Q: The target is an archaeal dinitrogenase iron-molybdenum cofactor biosynthesis domain-containing protein from Thermoproteota, possibly just one domain of it: MLTLRIGVATDDGKTVKEGDFSESKFFAIYDLTGRTPIRVELRPNPLRGKSKDPMRVLRILGDCDVIISMEFAPESIKDMEAKGIIAHETKKKNIDRSVLEFAEELARLGVRS

The starting design is a 64-residue minibinder: DKDKEVLLKPIREMLKAASGKITMDGAIDRMKRIAEENGWEMKVEEDFAYVYKDGEQLLRIPLH

The predicted pose of the binder on its target:
Amino acid sequence: MLTLRIGVATDDGKTVKEGDFSESKFFAIYDLTGRTPIRVELRPNPLRGKSKDPMRVLRILGDCDVIISMEFAPESIKDMEAKGIIAHETKKKNIDRSVLEFAEELARLGVRS
Amino acid sequence: DKDKEVLLKPIREMLKAASGKITMDGAIDRMKRIAEENGWEMKVEEDFAYVYKDGEQLLRIPLH
């Protein structure tokens, strides 16, 4: 069974960060198996405001298979593709809805676990 | 998991097609190359594309 670790950019642990993922205060970490997401932790972003290098922020999320945010800089998308990380851009403000949105898209692909 | 690392590439391409960033035909072409690189079999039918590894179905992708 395929389990994906998902990091969602957020400043408050409830809504998806408006703006680039690397500038969020936190990342809400989920483990998604099938269509069932489970919140694992609210991970602080110690690099917010201290580094303009999104690659360093990606190391904080080195265990993630997917990152969800409303925006990604093009350089970040390129870096994520090189690392095999899926960048999922969302218009959903609610974190849980954004994770379920991704889960629905993934389920349509018939991914075998 | 080994299956996760292998499946993320085709999954990413199909998600790009679903979001309109690339065409479905373009995603299928990229997946054919990924399948060739990994020794997978790929069948494209009218409504679905299928990817197999060693005779086991890994993906069943709706084309519509």

Where do they meet?

A: The binder's first helix lays I11, M14 and L15 against a hydrophobic patch formed by target I86, F102, L106, L109 and V111. On either side, binder K4 and K16 make salt bridges to target D65 and E81, respectively. In the binder's third strand, L58 and R60 make backbone hydrogen bonds with target R112 and L109. These structures and all effects on binding are a model's predictions, with nothing measured in an assay.

Q: What does Q57W do in the third strand?

A: Computed binding stays about level. Glutamine only grazes target R112, while tryptophan rests against G110 and R112 and makes a backbone hydrogen bond to the latter. The added contact brings no clear gain, so Q57 stays.

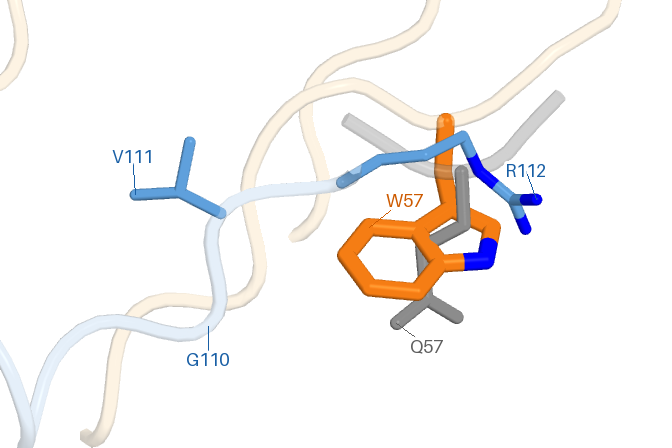
Q57W is shown by G110, V111 and R112, with the old side chain gray, the new one orange and target residues blue. Dashes in these pictures mark polar contacts in a single prediction; the text follows the consensus of the predictions, so the two can differ.

Q: And R12M, in the first helix?

A: It ranks alongside the starting design and is not kept. Arginine lies against target I86, and methionine also reaches E81 and G84. Again, touching more of the target makes little difference.

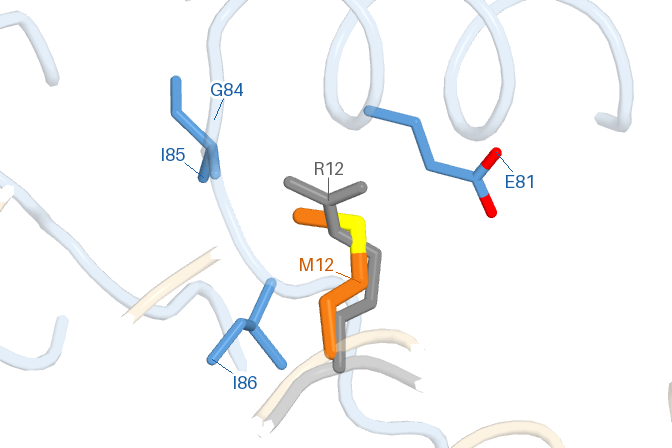
R12M appears with target E81, G84, I85 and I86.

Q: What about reversing a charge with E56R?

A: Predicted binding is essentially unchanged, so E56 remains. Neither residue holds a lasting contact with the target from this strand position, which may be why the charge matters little.

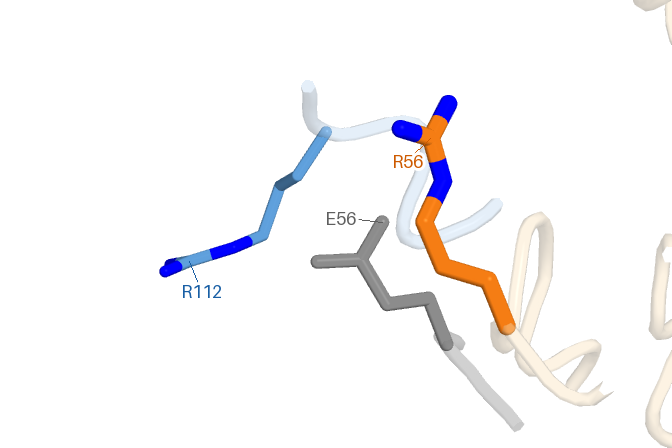
E56R is drawn with target R112.

Q: How do R60L and P62Y fare together?

A: They are predicted to weaken binding and are dropped. In the starting design, R60 bonds to the backbone of target L109, and P62 leans on target R108. The new design cannot be placed reliably on the target, so its contacts are unknown, and neither substitution can be blamed alone.

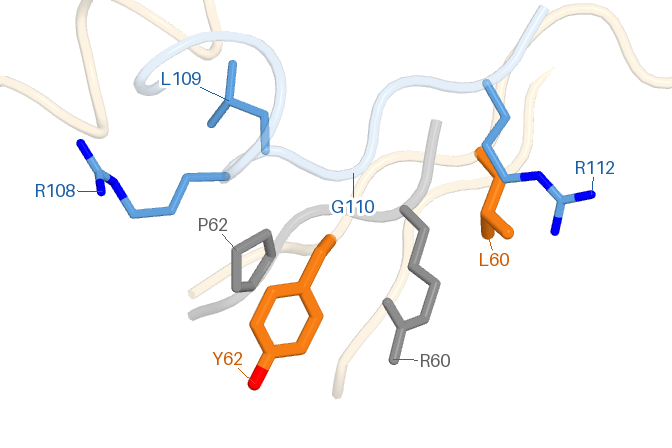
R60L and P62Y are shown with target R108, L109, G110 and R112.

Q: What happens with L7I in the first helix?

A: The design ranks about the same and is set aside. Leucine brushes target R112, whereas isoleucine brushes target L2. Binder L8 also gains contact with target L4, without evident benefit.

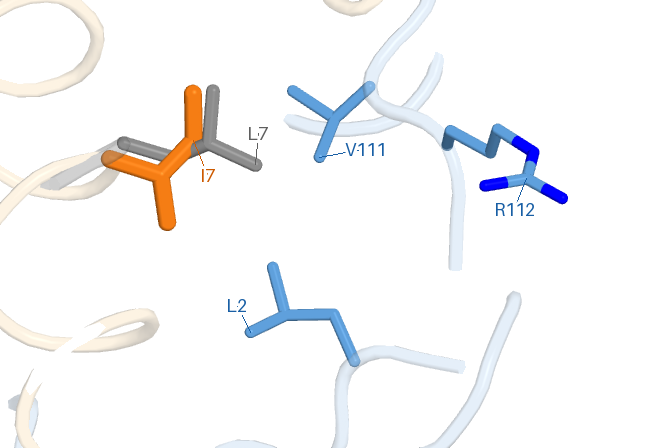
L7I appears among target L2, V111 and R112.

Q: And L58P in the third strand?

A: Computed binding goes down, so L58 stays. Leucine shares a backbone hydrogen bond with target R112, while the proline design has no dependable bound arrangement. Proline lacks an amide hydrogen and restricts the backbone, so it plausibly disrupts this pairing.

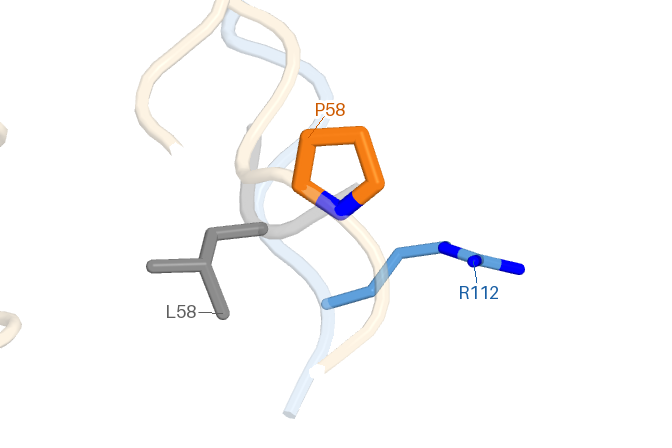
L58P is shown beside target R112.

Q: What comes of combining K4R with I11V?

A: This design scores below the start and is discarded. K4 touches target L2 and L4, bonds to the T3 backbone and pairs with D65, while I11 nestles against target L106, L109 and V111. The new design's placement is uncertain. Arginine may fit poorly, or the smaller valine may leave a gap, but their effects cannot be separated.

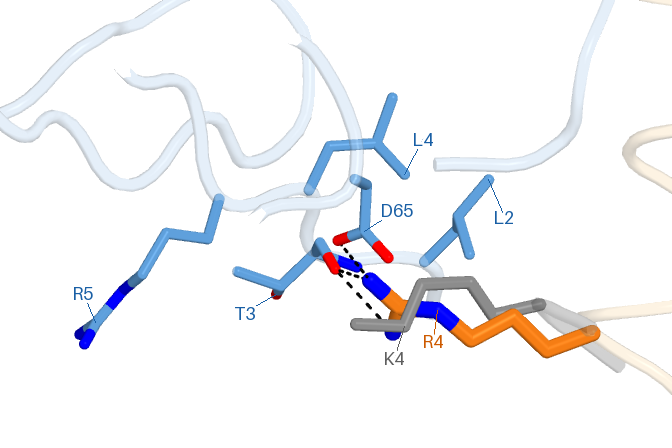
K4R is drawn with target L2, T3, L4 and D65.

Q: How about I11Q with L15R?

A: That is expected to be a weaker binder, and neither substitution is kept. I11 sits on the hydrophobic patch, as does L15, which meets target I86, F102, E105 and L109. No reliable complex emerges for the new design. Burying polar or charged groups there is probably costly, though either substitution could be responsible.

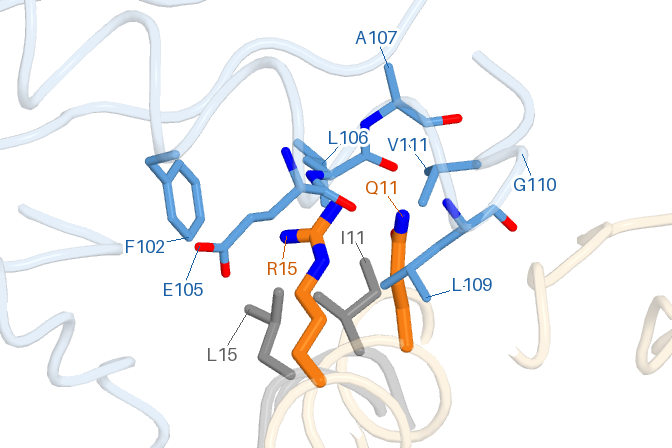
I11Q and L15R are overlaid on the earlier design's pose, near target F102, E105, L106, L109 and V111.

Q: What if K4R is paired with L8R?

A: The pair ranks lower, leaving the start as the best design so far. K4 and L8 both touch target D65, so arginines might seem suitable, yet the new design has no well-defined position on the target. Both designs containing K4R lose ground, which casts suspicion on it without isolating it.

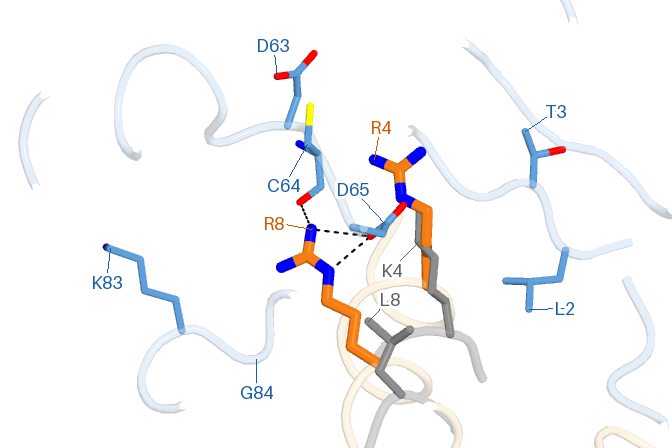
K4R and L8R appear with target residues including L2, T3, D63, D65 and K83.

Q: What does the charge reversal K16E do in the first helix?

A: Computed binding hardly moves, and K16 stays. The salt bridge to target E81 gives way to two negative charges close together. That should be unfavorable, so the bridge probably contributes little here.

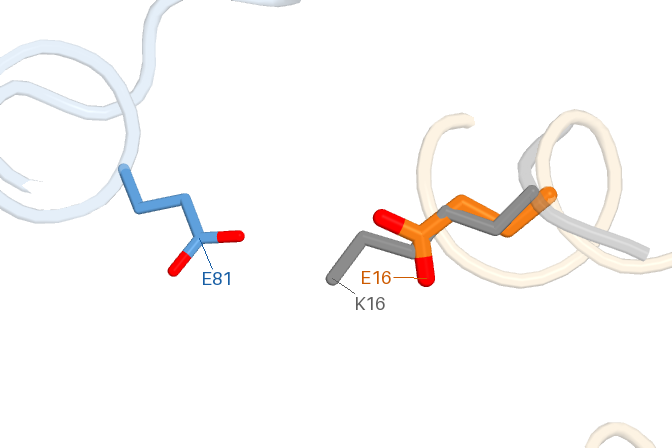
K16E is shown near target E81.

Q: And R12Q?

A: It ranks level with the start and is not adopted. Glutamine keeps arginine's contact with target I86, adds E81 and hydrogen-bonds to the I85 backbone. Together with R12M, this suggests a tolerant position.

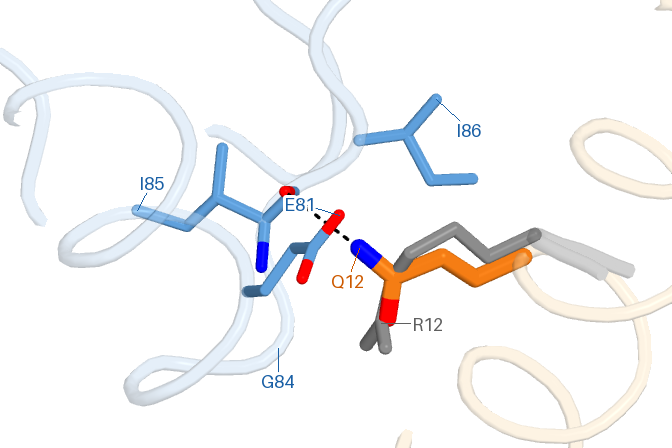
R12Q is drawn beside target E81, G84, I85 and I86.

Q: What about M14I in the helix with L59M in the strand?

A: Computed binding goes up, making this the best design so far. Residue 14 lies against target L109 before and after, while residue 59 shifts from target V111 to L109. The two may fit around that leucine more snugly, but neither can take the credit alone.

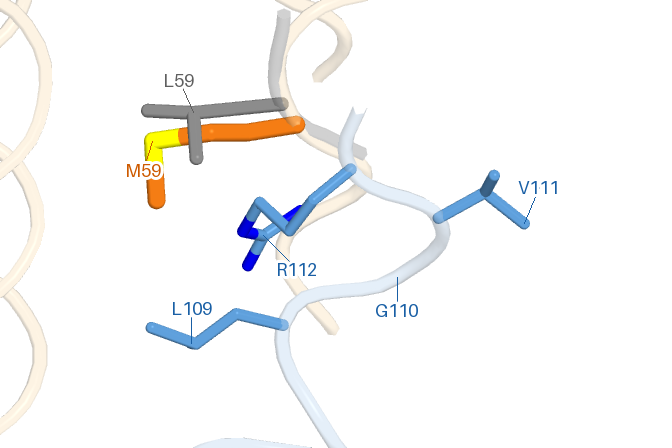
L59M appears with target L109, G110, V111 and R112.

Q: On that design, what does K16P do?

A: It is predicted to strengthen binding and is carried forward. Proline gives up the salt bridge to target E81 and makes no lasting contact itself. Elsewhere, binder L7 gains target V111, and binder A18 meets target E105 and makes a backbone hydrogen bond to R108. Binder M59 and R60 lose their contacts with target L109, and binder P62 loses its packing against target R108. Proline may be changing how the helix sits.

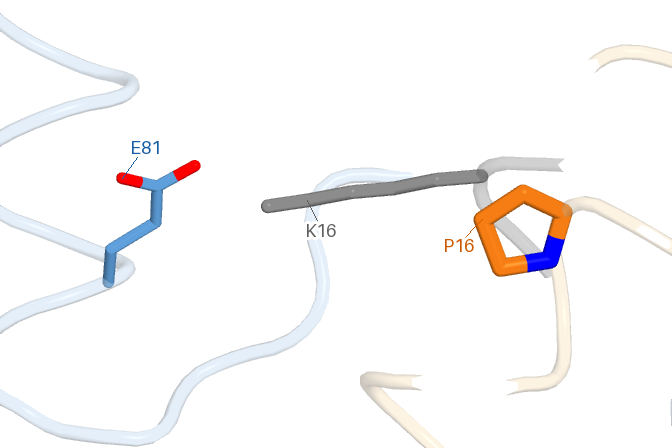
K16P is shown with target E81.

Q: And P10L, in the same helix?

A: This design scores far above the best design so far and replaces it. Neither residue steadily touches the target. Binder L7, L8 and I11 gain contacts with target L2, L4 and I86, respectively, while binder K4, L7 and L15 lose packing against target D65, V111 and E105. Those exchanges do not obviously explain so large a gain. Leucine may instead restore a backbone hydrogen bond and steady the helix beside I11.

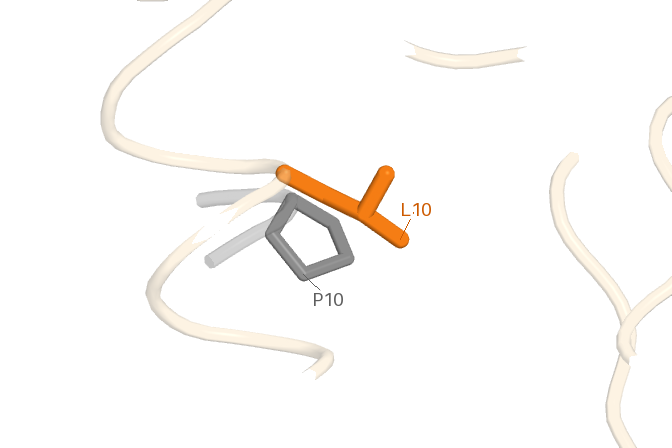
P10L is shown with no target residue near enough to draw.

Q: How does K4S with P62Q compare?

A: Computed binding goes down sharply, and both are rejected. Serine only skims target M1 and L2, losing lysine's salt bridge to D65 and hydrogen bond to T3. Glutamine loses proline's faint contact with target R108 and L109. Among other shifts, target I86 trades binder I11 for L15, and binder R12 gains target G84. Losing the lysine looks costly, but P62Q could matter as much or more.

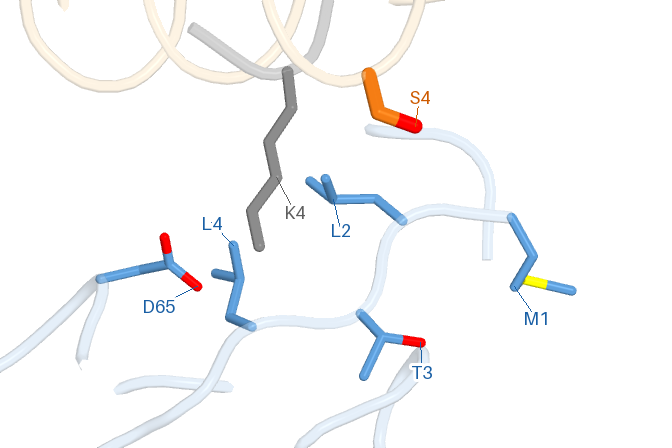
K4S appears with target M1, L2, T3, L4 and D65.

Q: What about P16K together with L58Q?

A: The pair ranks higher and becomes the best design so far. Lysine restores the salt bridge to target E81, while glutamine keeps leucine's backbone bond and packing with target R112. Binder L7 and L15 regain target V111 and E105, though binder L8, R12 and L15 lose target L4, I86 and L109, respectively. Neither substitution is isolated here, and the earlier results at position 16 caution against crediting the bridge.

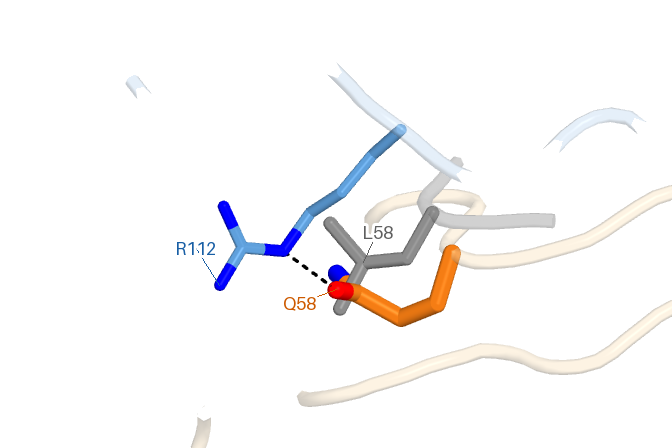
L58Q is drawn beside target R112.

Q: What does P62T do in the third strand?

A: It is expected to give a much weaker binder, so P62 stays. Proline lightly touches target R108 and L109, and threonine still grazes R108. That small difference does not explain the drop. Proline's rigidity may help shape the end of the strand.

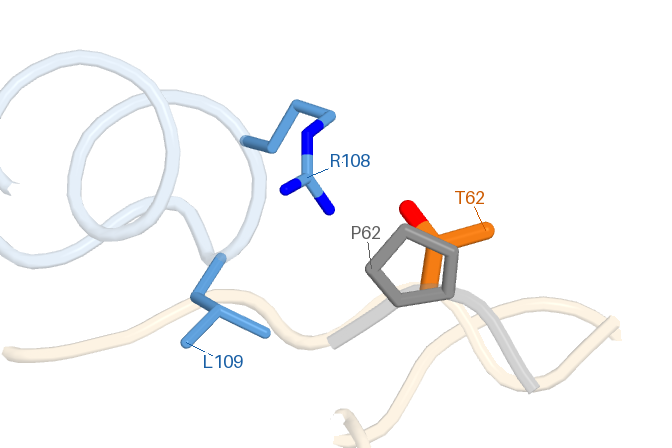
P62T is shown near target R108 and L109.

Q: Which design comes out best overall?

A: The one carrying P10L, M14I, L58Q and L59M, with lysine back at position 16. It ranks far higher than the start, and its interface is predicted with confidence.

Its sequence is: DKDKEVLLKLIREILKAASGKITMDGAIDRMKRIAEENGWEMKVEEDFAYVYKDGEQQMRIPLH

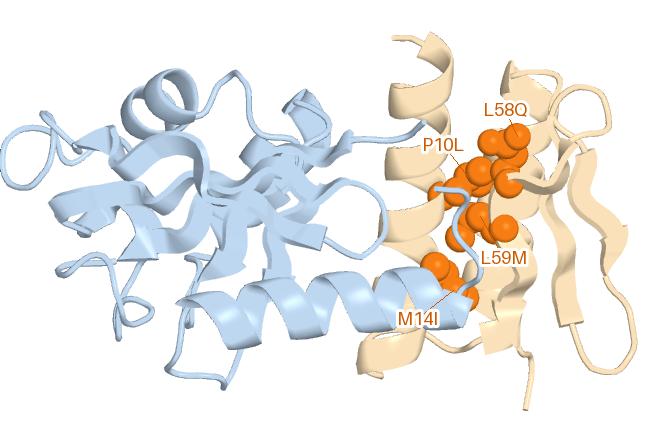
The final complex shows the target in pale blue and the binder in pale orange, with side chains that differ from the start as orange spheres.

Q: So what does this target want from a binder?

A: The predictions favor a helix with a hydrophobic face: binder L7 against target L2 and V111, I11 against target I86, L106 and V111, I14 against target L109, and L15 against target F102 and E105. They strongly prefer leucine to proline at binder position 10, probably for the helix's sake. Lysine at position 4 suits target D65 and the T3 backbone, although it is only ever replaced alongside another substitution.

They also favor a strand whose backbone pairs with target R112 and L109 through binder positions 58 and 60, with hydrophobic M59 against target V111 and proline retained at 62. Binder positions 12, 16, 56 and 57 are more permissive, and extra contacts there are no guarantee of better computed binding.

The clearest things to avoid are proline at 10 or 58 and threonine at 62. Paired substitutions also argue, less directly, against replacing K4, putting arginine at 8, shrinking I11, or placing polar and charged side chains at 11 and 15.